# Tuning a nanobody against a DUF1353 protein, mutant by mutant

The target is a DUF1353 domain-containing protein: MSRQTGSSSNWYIRRGDGYLTTSEIAWEIGAKGSGLFLYVPPGFAFDVSIPRWAGWIFDRHDPRYLKAAALHDYALHRLGWGRVSAAAPFSEALRAAGVSRIRRLAMVLAVTIHKWR

The starting binder is a 123-residue nanobody: EVQLVESGGGLVQPGGSLRLSCAASGFTLDDDDYIGWVRRAPGKGEELVAYIELKNGSTWYADSVKGRFTISADISKNTAYLQMNSLRVEDTAVYYCARLDDEDGPGFYFDYWGQGTLVTVSS

Folding the sequences together gives this model.
Amino acid sequence: MSRQTGSSSNWYIRRGDGYLTTSEIAWEIGAKGSGLFLYVPPGFAFDVSIPRWAGWIFDRHDPRYLKAAALHDYALHRLGWGRVSAAAPFSEALRAAGVSRIRRLAMVLAVTIHKWR
Amino acid sequence: EVQLVESGGGLVQPGGSLRLSCAASGFTLDDDDYIGWVRRAPGKGEELVAYIELKNGSTWYADSVKGRFTISADISKNTAYLQMNSLRVEDTAVYYCARLDDEDGPGFYFDYWGQGTLVTVSS
Repeated sequence: MSRQTGSSSNWYIRRGDGYLTTSEIAWEIGAKGSGLFLYVPPGFAFDVSIPRWAGWIFDRHDPRYLKAAALHDYALHRLGWGRVSAAAPFSEALRAAGVSRIRRLAMVLAVTIHKWR
Repeated sequence: EVQLVESGGGLVQPGGSLRLSCAASGFTLDDDDYIGWVRRAPGKGEELVAYIELKNGSTWYADSVKGRFTISADISKNTAYLQMNSLRVEDTAVYYCARLDDEDGPGFYFDYWGQGTLVTVSS
């Protein structure tokens, strides 16, 4: 007997080379009890854009990165936050997903220095 | 001005049916559009219920409604529909119609939303 557990696909779907949210993400920024929330609505297209030099280290389809990418992309592209401001929920979501400190620092640096359009 | 206007909501008993309509105004639905339905239950977050790609008629449904809801579009009437059958109390929500412009890449999203139509499923 087998069972499938631990899938995170119930808040997103694959769409083309990227992803689409299917449920609202509500992320409390900073610390529990801050009262500051970032909401990402359903129907938001996102991807994990990693510079080519980082691609041999990071799997852009690693499930641990998807919520962080959705939060980052929404804050940056939809809300117009600066790169550093958008990197904050990105870093927090990576930590919550169990991404190691060294890997988080590298990924945060990459998204902060990457030229976004 | 571009608008989407929802209609067809109301009060219905569990097991009942409703048909929601979404009329586009100020623009014409075409093959490059996706039309989606999003719902928000009281005290809960928004959930994408279904969408249809007008290019080829491909549909997607959330697992919670699969087999009970049917999305369709009539381009000649500039209108999309959501047929809701076998309604449950859990389907009680404000239902919003939304359009997605079919451009690749991050930052694209449902860009026009209607005001919503309330569906109440109550015994």

Every structure and outcome here is computed rather than measured. Numbering runs sequentially along each chain, not by an antibody scheme.

The nanobody docks with its framework as well as its loops. Framework residues Glu46 and Leu48 form backbone hydrogen bonds with target Glu24 and Thr22, respectively, while Val38 rests on target Pro42. In CDR2, Tyr51 and Trp60 meet target Ile13. CDR3 supplies a salt bridge from Asp102 to target Arg15 and lays Phe108, Tyr109 and Phe110 along the target strand spanning Gly43 to Ala45.

Each mutant is made from, and compared with, the best design so far, called the parent sequence. All mutations are in the binder.

## 1. F110G

Phe110 rests its ring on target Gly43. The model predicts that F110G weakens the interface, so the parent sequence stays. No reliable pose emerges, but glycine presumably leaves this exposed stretch of target backbone uncovered.

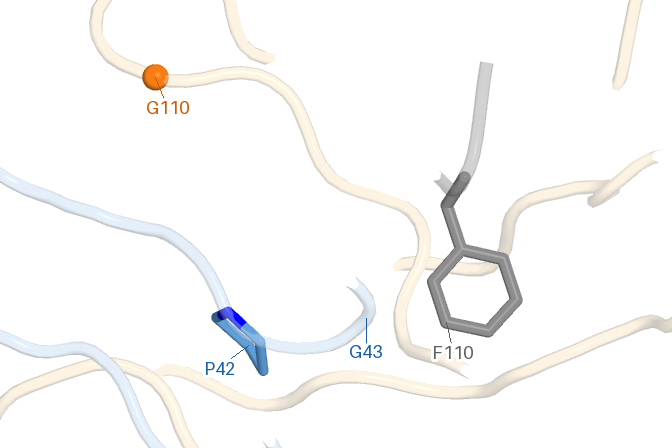
F110G overlaid on the parent pose, with the old side chain gray, the new one orange, and target Pro42 and Gly43 blue. In every panel, a dashed line is a polar contact in that particular model; a bond that most other predictions lack is treated as absent in the text.

## 2. Y51W and L100F

Tyr51 lies against target Ile13 and Leu20, while Leu100 has no consistent partner. Enlarging both may render the binder less potent, by prediction. The mutant cannot be placed with confidence; crowding at either site is a possible cause.

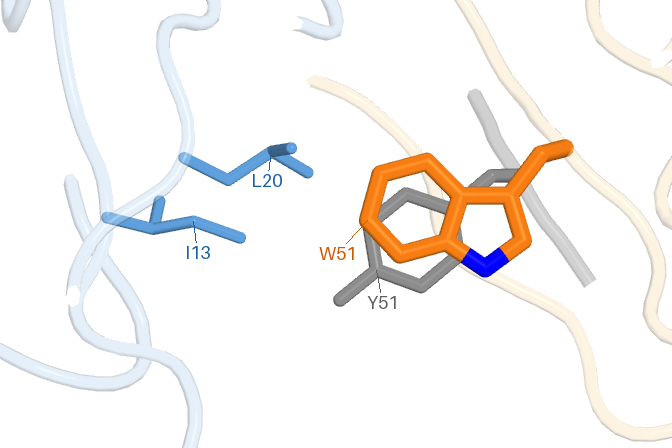
Y51W beside target Ile13 and Leu20.

## 3. F108L and F110V

Phe108 contacts target Ala45 and hydrogen-bonds to its backbone, and Phe110 covers target Gly43. The predicted effect of these mutations on binding is negative. The pose is uncertain, though smaller, branched side chains may cover the strand less well than flat rings.

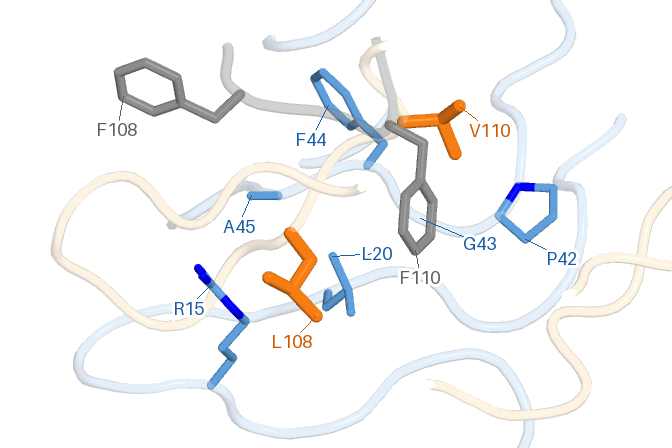
F108L and F110V overlaid on the parent pose, near target Arg15, Leu20, Gly43 and Ala45.

## 4. Y51M and D102Y

Tyr51 sits on target Ile13 and Leu20, and Asp102 pairs with target Arg15. Modelling says these mutations weaken the interface, and it yields no dependable pose. Tyrosine cannot keep the salt bridge, but losing the ring at position 51 could matter as well.

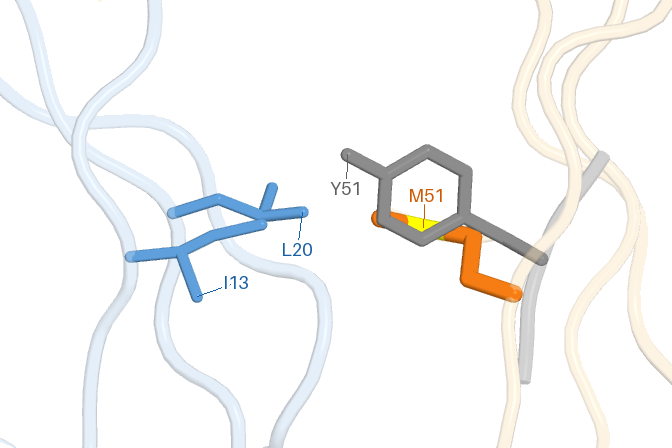
Y51M beside target Ile13 and Leu20.

## 5. L100D and D102E

Leu100 makes no lasting target contact, whereas Asp102 bridges to target Arg15. These mutations may leave the binder less potent than the parent sequence, the prediction suggests. Placement is unresolved. Glutamate keeps the charge, so its extra length or the new acid at position 100 might be responsible.

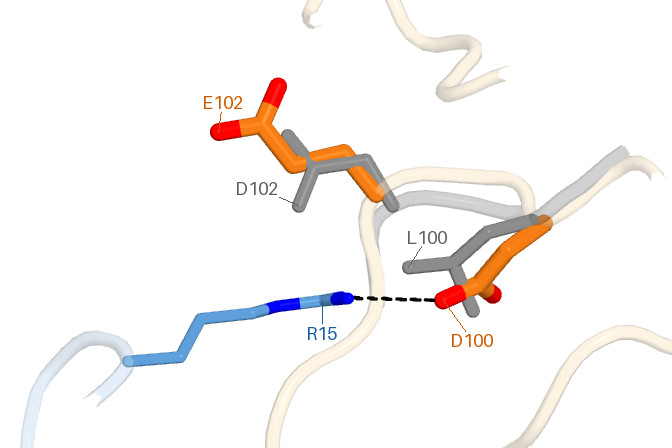
L100D and D102E with target Arg15.

## 6. Y34F and Y51F

Tyr34 in CDR1 grazes target Arg15, and Tyr51 meets target Ile13 and Leu20. The computed effect of removing both hydroxyl groups is negative. With no trustworthy pose, one can only guess that a hydroxyl helps organize the binding surface.

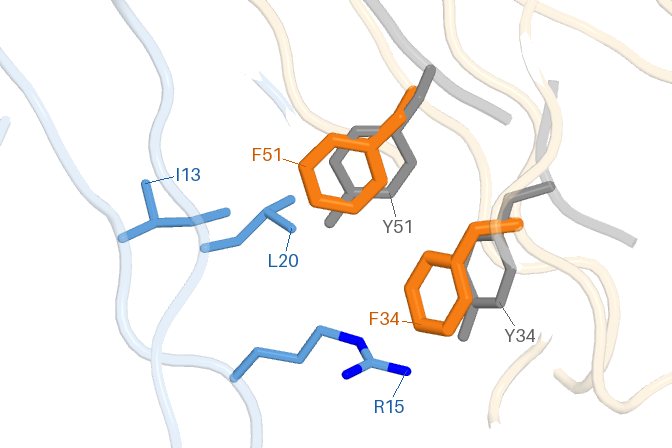
Y34F and Y51F with target Ile13, Arg15 and Leu20.

## 7. G105Y and P106D

Gly105 and Pro106 brush target Ala45, and the proline also skims target Asp47 and Asp73. The model predicts about the same binding after these mutations. Because the pose is unsettled, this is only weak evidence of a tolerant loop. The starting design remains the parent sequence.

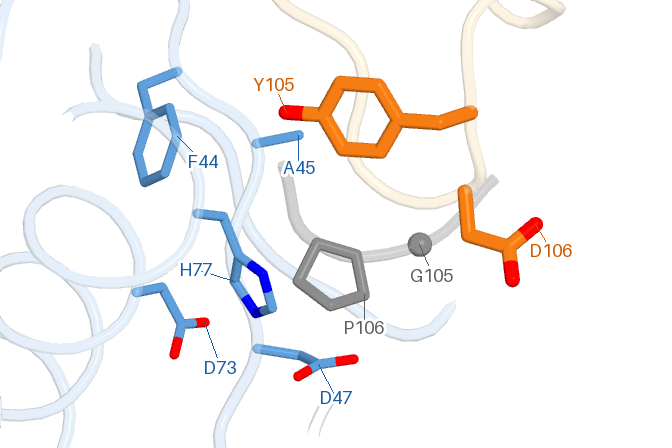
G105Y and P106D overlaid on the parent pose, near target Ala45, Asp47 and Asp73.

## 8. P106N and Y109V

Pro106 sits at the fringe of the interface. Tyr109 lies against target Phe44 and Arg78 and hydrogen-bonds to the arginine. The pair may render the binder about equally potent, by prediction, and is not kept.

Asn106 finds no regular partner, while Val109 still leans on target Arg78. Nonpolar contact may matter more at position 109 than the hydrogen bond.

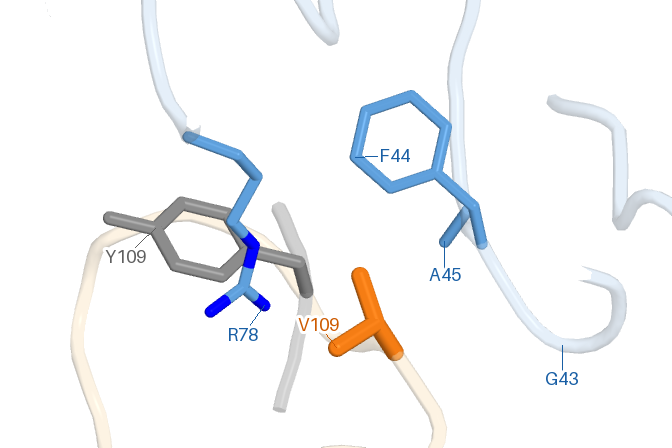
Y109V with target Gly43, Phe44, Ala45 and Arg78.

## 9. G107Y

Gly107 only brushes target Phe44 and Ala45. The predicted effect of G107Y on binding is positive, and this mutant becomes the parent sequence.

Tyr107 reaches His77 on a target helix, although Tyr109 loses its hydrogen bond to target Arg78. The ring probably helps by extending the interface onto surface that glycine cannot cover.

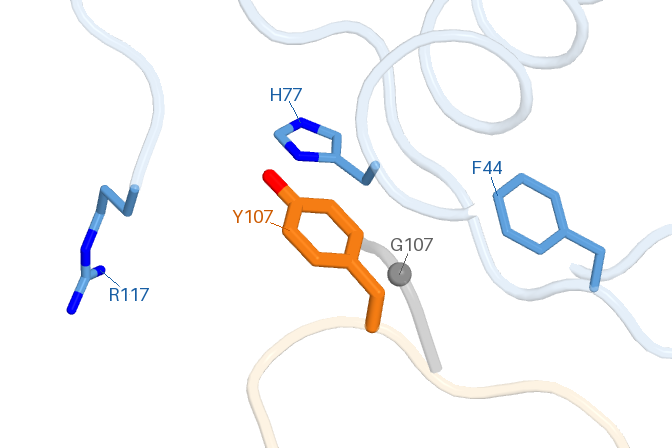
G107Y with target Phe44, His77 and Arg117.

## 10. Y109F

Tyr109 now rests on target Phe44 and Arg78 without a hydrogen bond. The model says Y109F leaves predicted binding about intact, and the parent sequence stays.

Phe109 keeps both partners, suggesting that the hydroxyl is dispensable. Elsewhere, Tyr51 leaves target Ile13 and Asp102 loses its bridge to target Arg15, at no evident net cost.

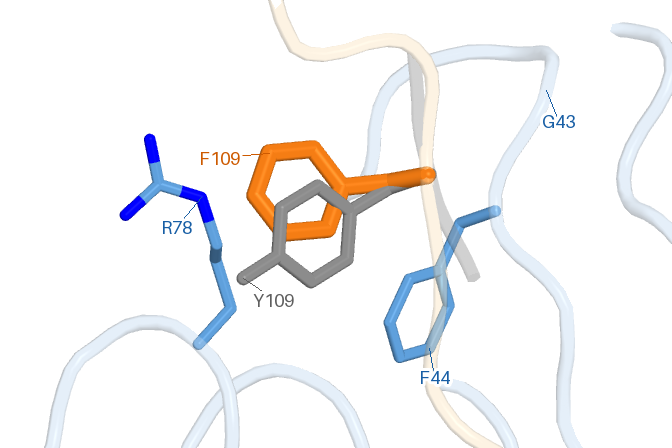
Y109F with target Gly43, Phe44 and Arg78.

## 11. Y109E

Glutamate replaces the Tyr109 ring that lies against target Phe44 and Arg78. The prediction is that this may render the binder far less potent.

No convincing pose is found. Although an acid might seem suited to arginine, the site probably favors nonpolar contact, which tyrosine, phenylalanine and valine all offer. Partly burying a charge means stripping away its water.

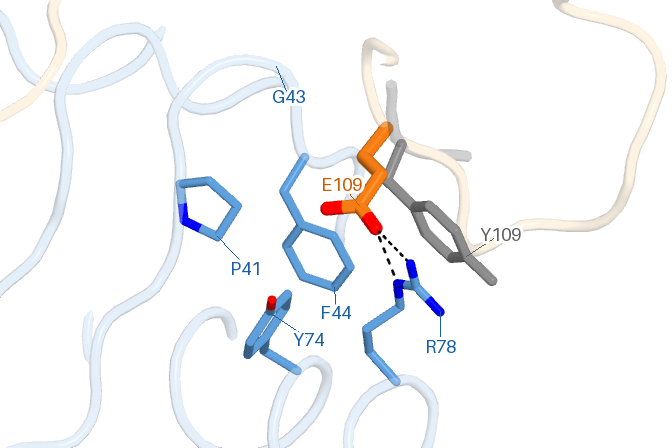
Y109E with target Phe44, Tyr74 and Arg78.

## 12. Y51W and Y109F

Tyr51 contacts target Ile13 and Leu20, and Tyr109 contacts target Phe44 and Arg78. The modelled effect of the pair on binding is negative.

Trp51 keeps its partners, but Phe109 retains only target Arg78, and Val38 comes off target Pro42. Since Y109F alone is neutral, tryptophan is the likelier cause, perhaps because its bulk shifts the binder.

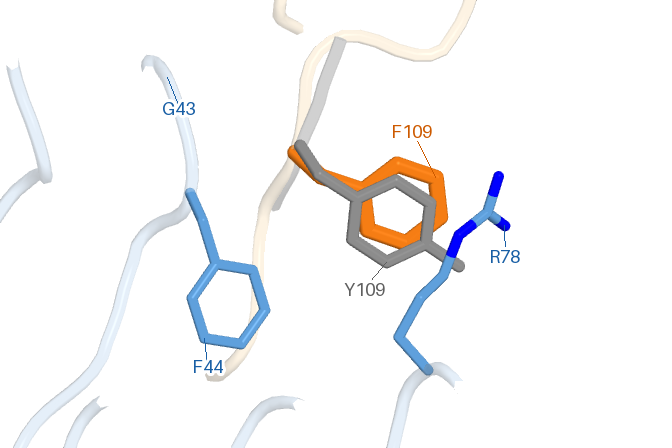
Y109F in this double mutant, with target Gly43, Phe44 and Arg78.

## 13. Y107G and F108Y

Tyr107 leans on target His77, and Phe108 pairs with the backbone of target Ala45. The model predicts that these mutations weaken the interface. The pose is unreliable. Undoing G107Y could suffice to explain the loss, so the role of F108Y remains unclear.

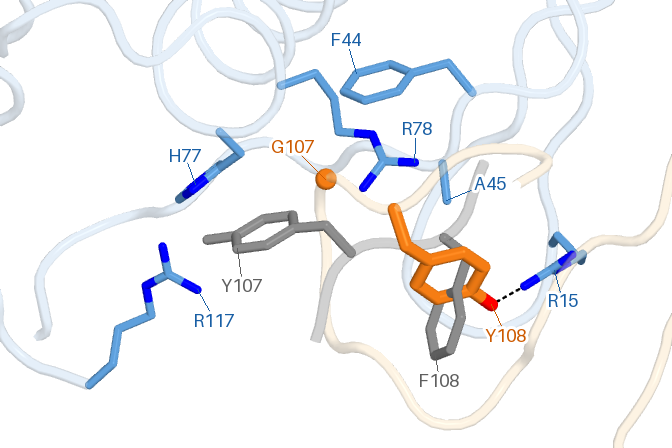
Y107G and F108Y with target Arg15, Ala45 and His77.

## 14. L100G and E103D

Leu100 now grazes target Gly43, and Glu103 has no stable target contact. These mutations may render the binder more potent, by prediction, and both join G107Y in the parent sequence.

Neither new residue holds the target, Tyr51 leaves target Ile13, and Asp102 loses its bridge to target Arg15. Those changes do not explain the gain. CDR3 may settle differently, since Tyr107 now also meets target Asp73 and hydrogen-bonds to target His77.

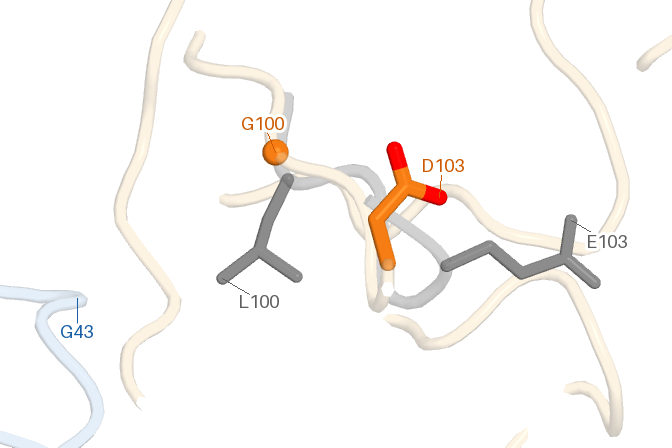
L100G and E103D with target Gly43.

## 15. Y107P and F110S

Tyr107 engages target Asp73 and His77, while Phe110 covers target Pro42 and Gly43. The predicted effect of replacing both is strongly negative. No pose is secure. Losing rings over both helix and strand probably undermines CDR3, and proline may also distort the loop.

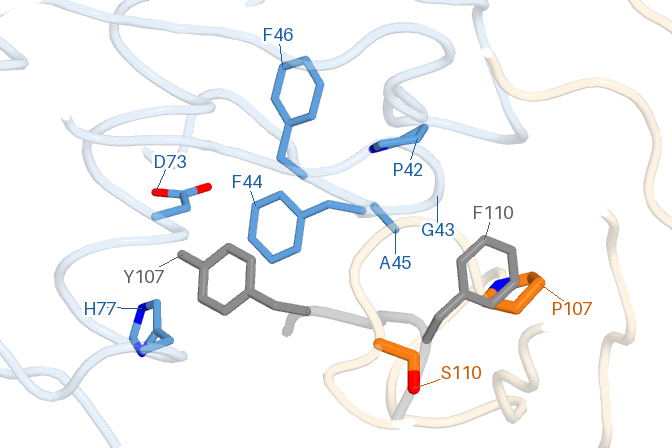
Y107P and F110S overlaid on the parent pose, near target Pro42, Gly43, Asp73 and His77.

## 16. Y107G and F110Y

The same residues change: Tyr107 on target Asp73 and His77, and Phe110 on target Pro42 and Gly43. Modelling says this pair weakens the interface.

Gly107 merely skims target Arg15, Gly43 and Ala45. Tyr110 keeps only target Gly43, and Tyr34 gains contact with target Arg15. Losing the helix contact is a plausible cause, though F110Y may contribute.

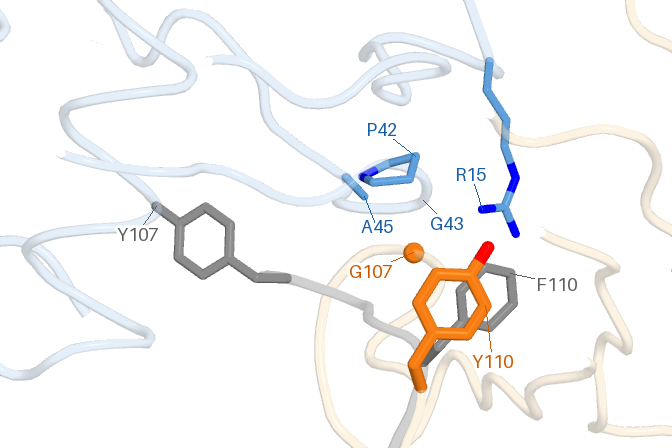
Y107G and F110Y, with the parent binder overlaid on the new pose, near target Arg15, Pro42, Gly43 and Ala45.

## 17. Y34A and F108Q

Tyr34 has no regular partner in the parent sequence, and Phe108 lies on target Ala45. Mutating both may make the binder less potent, according to the prediction.

Ala34 stays unengaged, and Tyr51 regains target Ile13. Gln108 keeps the backbone bond to target Ala45 and adds a hydrogen bond to target Arg15. That polar contact may not repay the aromatic bulk lost at either position.

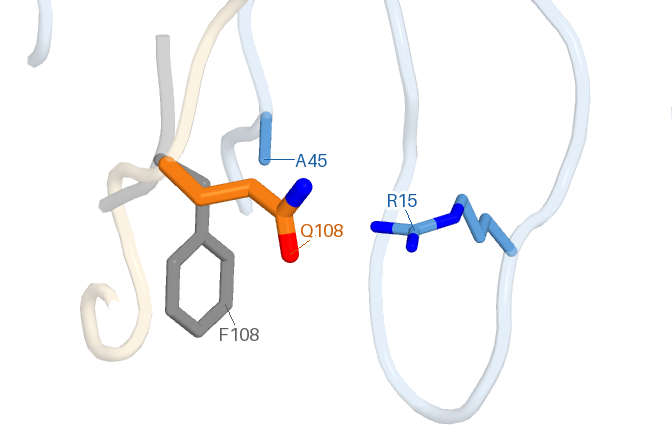
F108Q with target Arg15 and Ala45.

## 18. G100L and Y107G

Gly100 has no consistent target contact, while Tyr107 holds target Asp73 and His77. The computed effect of restoring the starting residues is negative.

Leu100 and Gly107 touch the target only lightly. Tyr51 recovers target Ile13 and Asp102 its bridge to target Arg15, but these apparently cannot offset the two reversions.

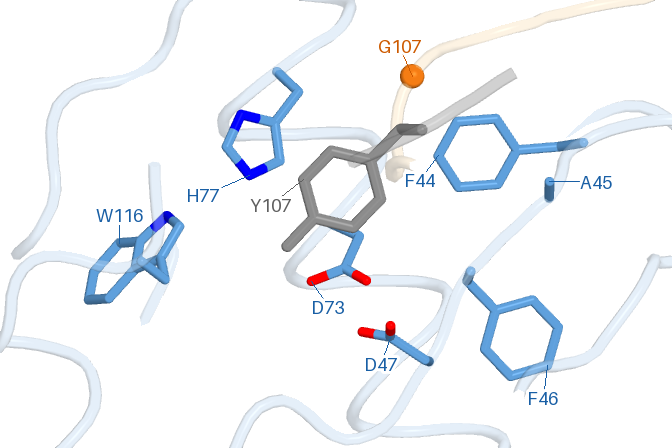
Y107G with target Phe44, Ala45, Phe46, Asp73 and His77.

## 19. Y34V and P106Y

Neither Tyr34 nor Pro106 maintains contact with the target in the parent sequence. The model predicts that these mutations greatly strengthen the interface, and both are kept.

Val34 just grazes target Arg15, Tyr106 has no steady partner, and Asp102 regains its bridge to that arginine. The new residues' own contacts do not explain so large a gain. More room around the arginine or a reshaped CDR3 might, but neither mutation can be credited alone.

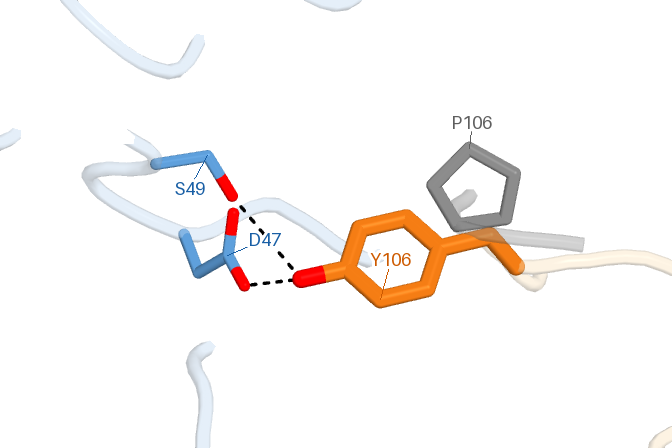
P106Y with target Asp47 and Ser49.

## The resulting design

The best design overall is mutant 19, carrying Y34V, L100G, E103D, P106Y and G107Y: EVQLVESGGGLVQPGGSLRLSCAASGFTLDDDDVIGWVRRAPGKGEELVAYIELKNGSTWYADSVKGRFTISADISKNTAYLQMNSLRVEDTAVYYCARGDDDDGYYFYFDYWGQGTLVTVSS

It is predicted to bind far better than the starting design, with a confidently modelled interface. Glu53 joins Asp102 in pairing with target Arg15, Arg40 bridges to target Glu24, and Phe108 rests on target Leu20.

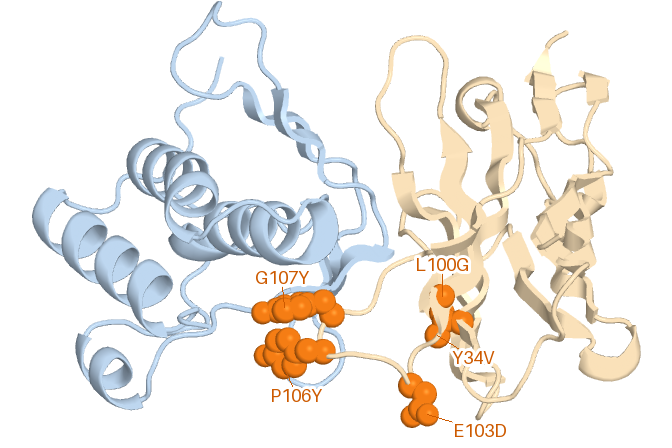
The final complex, with the target pale blue, the binder pale orange and side chains that differ from the start as orange spheres.

## What this target wants

The predictions favor aromatic CDR3 side chains spread over the target's strand and helix. Tyr107, against target Phe46, Asp73 and His77, is the only gain traced to a single mutation. Phenylalanine suits position 110, over target Pro42 and Gly43, and probably position 108, whose backbone pairs with target Ala45. Position 109 appears to need nonpolar surface against target Arg78, with the hydroxyl optional.

Around this core, the favored design keeps its framework backbone bonds to target Thr22 and Glu24, Tyr51 on target Leu20, Trp60 on target Ile13, and acids beside target Arg15. Positions with little direct contact also count: Gly100 with Asp103, and Val34 with Tyr106, are favored as pairs.

The predictions argue against glutamate at 109, against removing the rings at 107 or 110 and, less certainly because other mutations came along, against replacing Tyr51 or Phe108.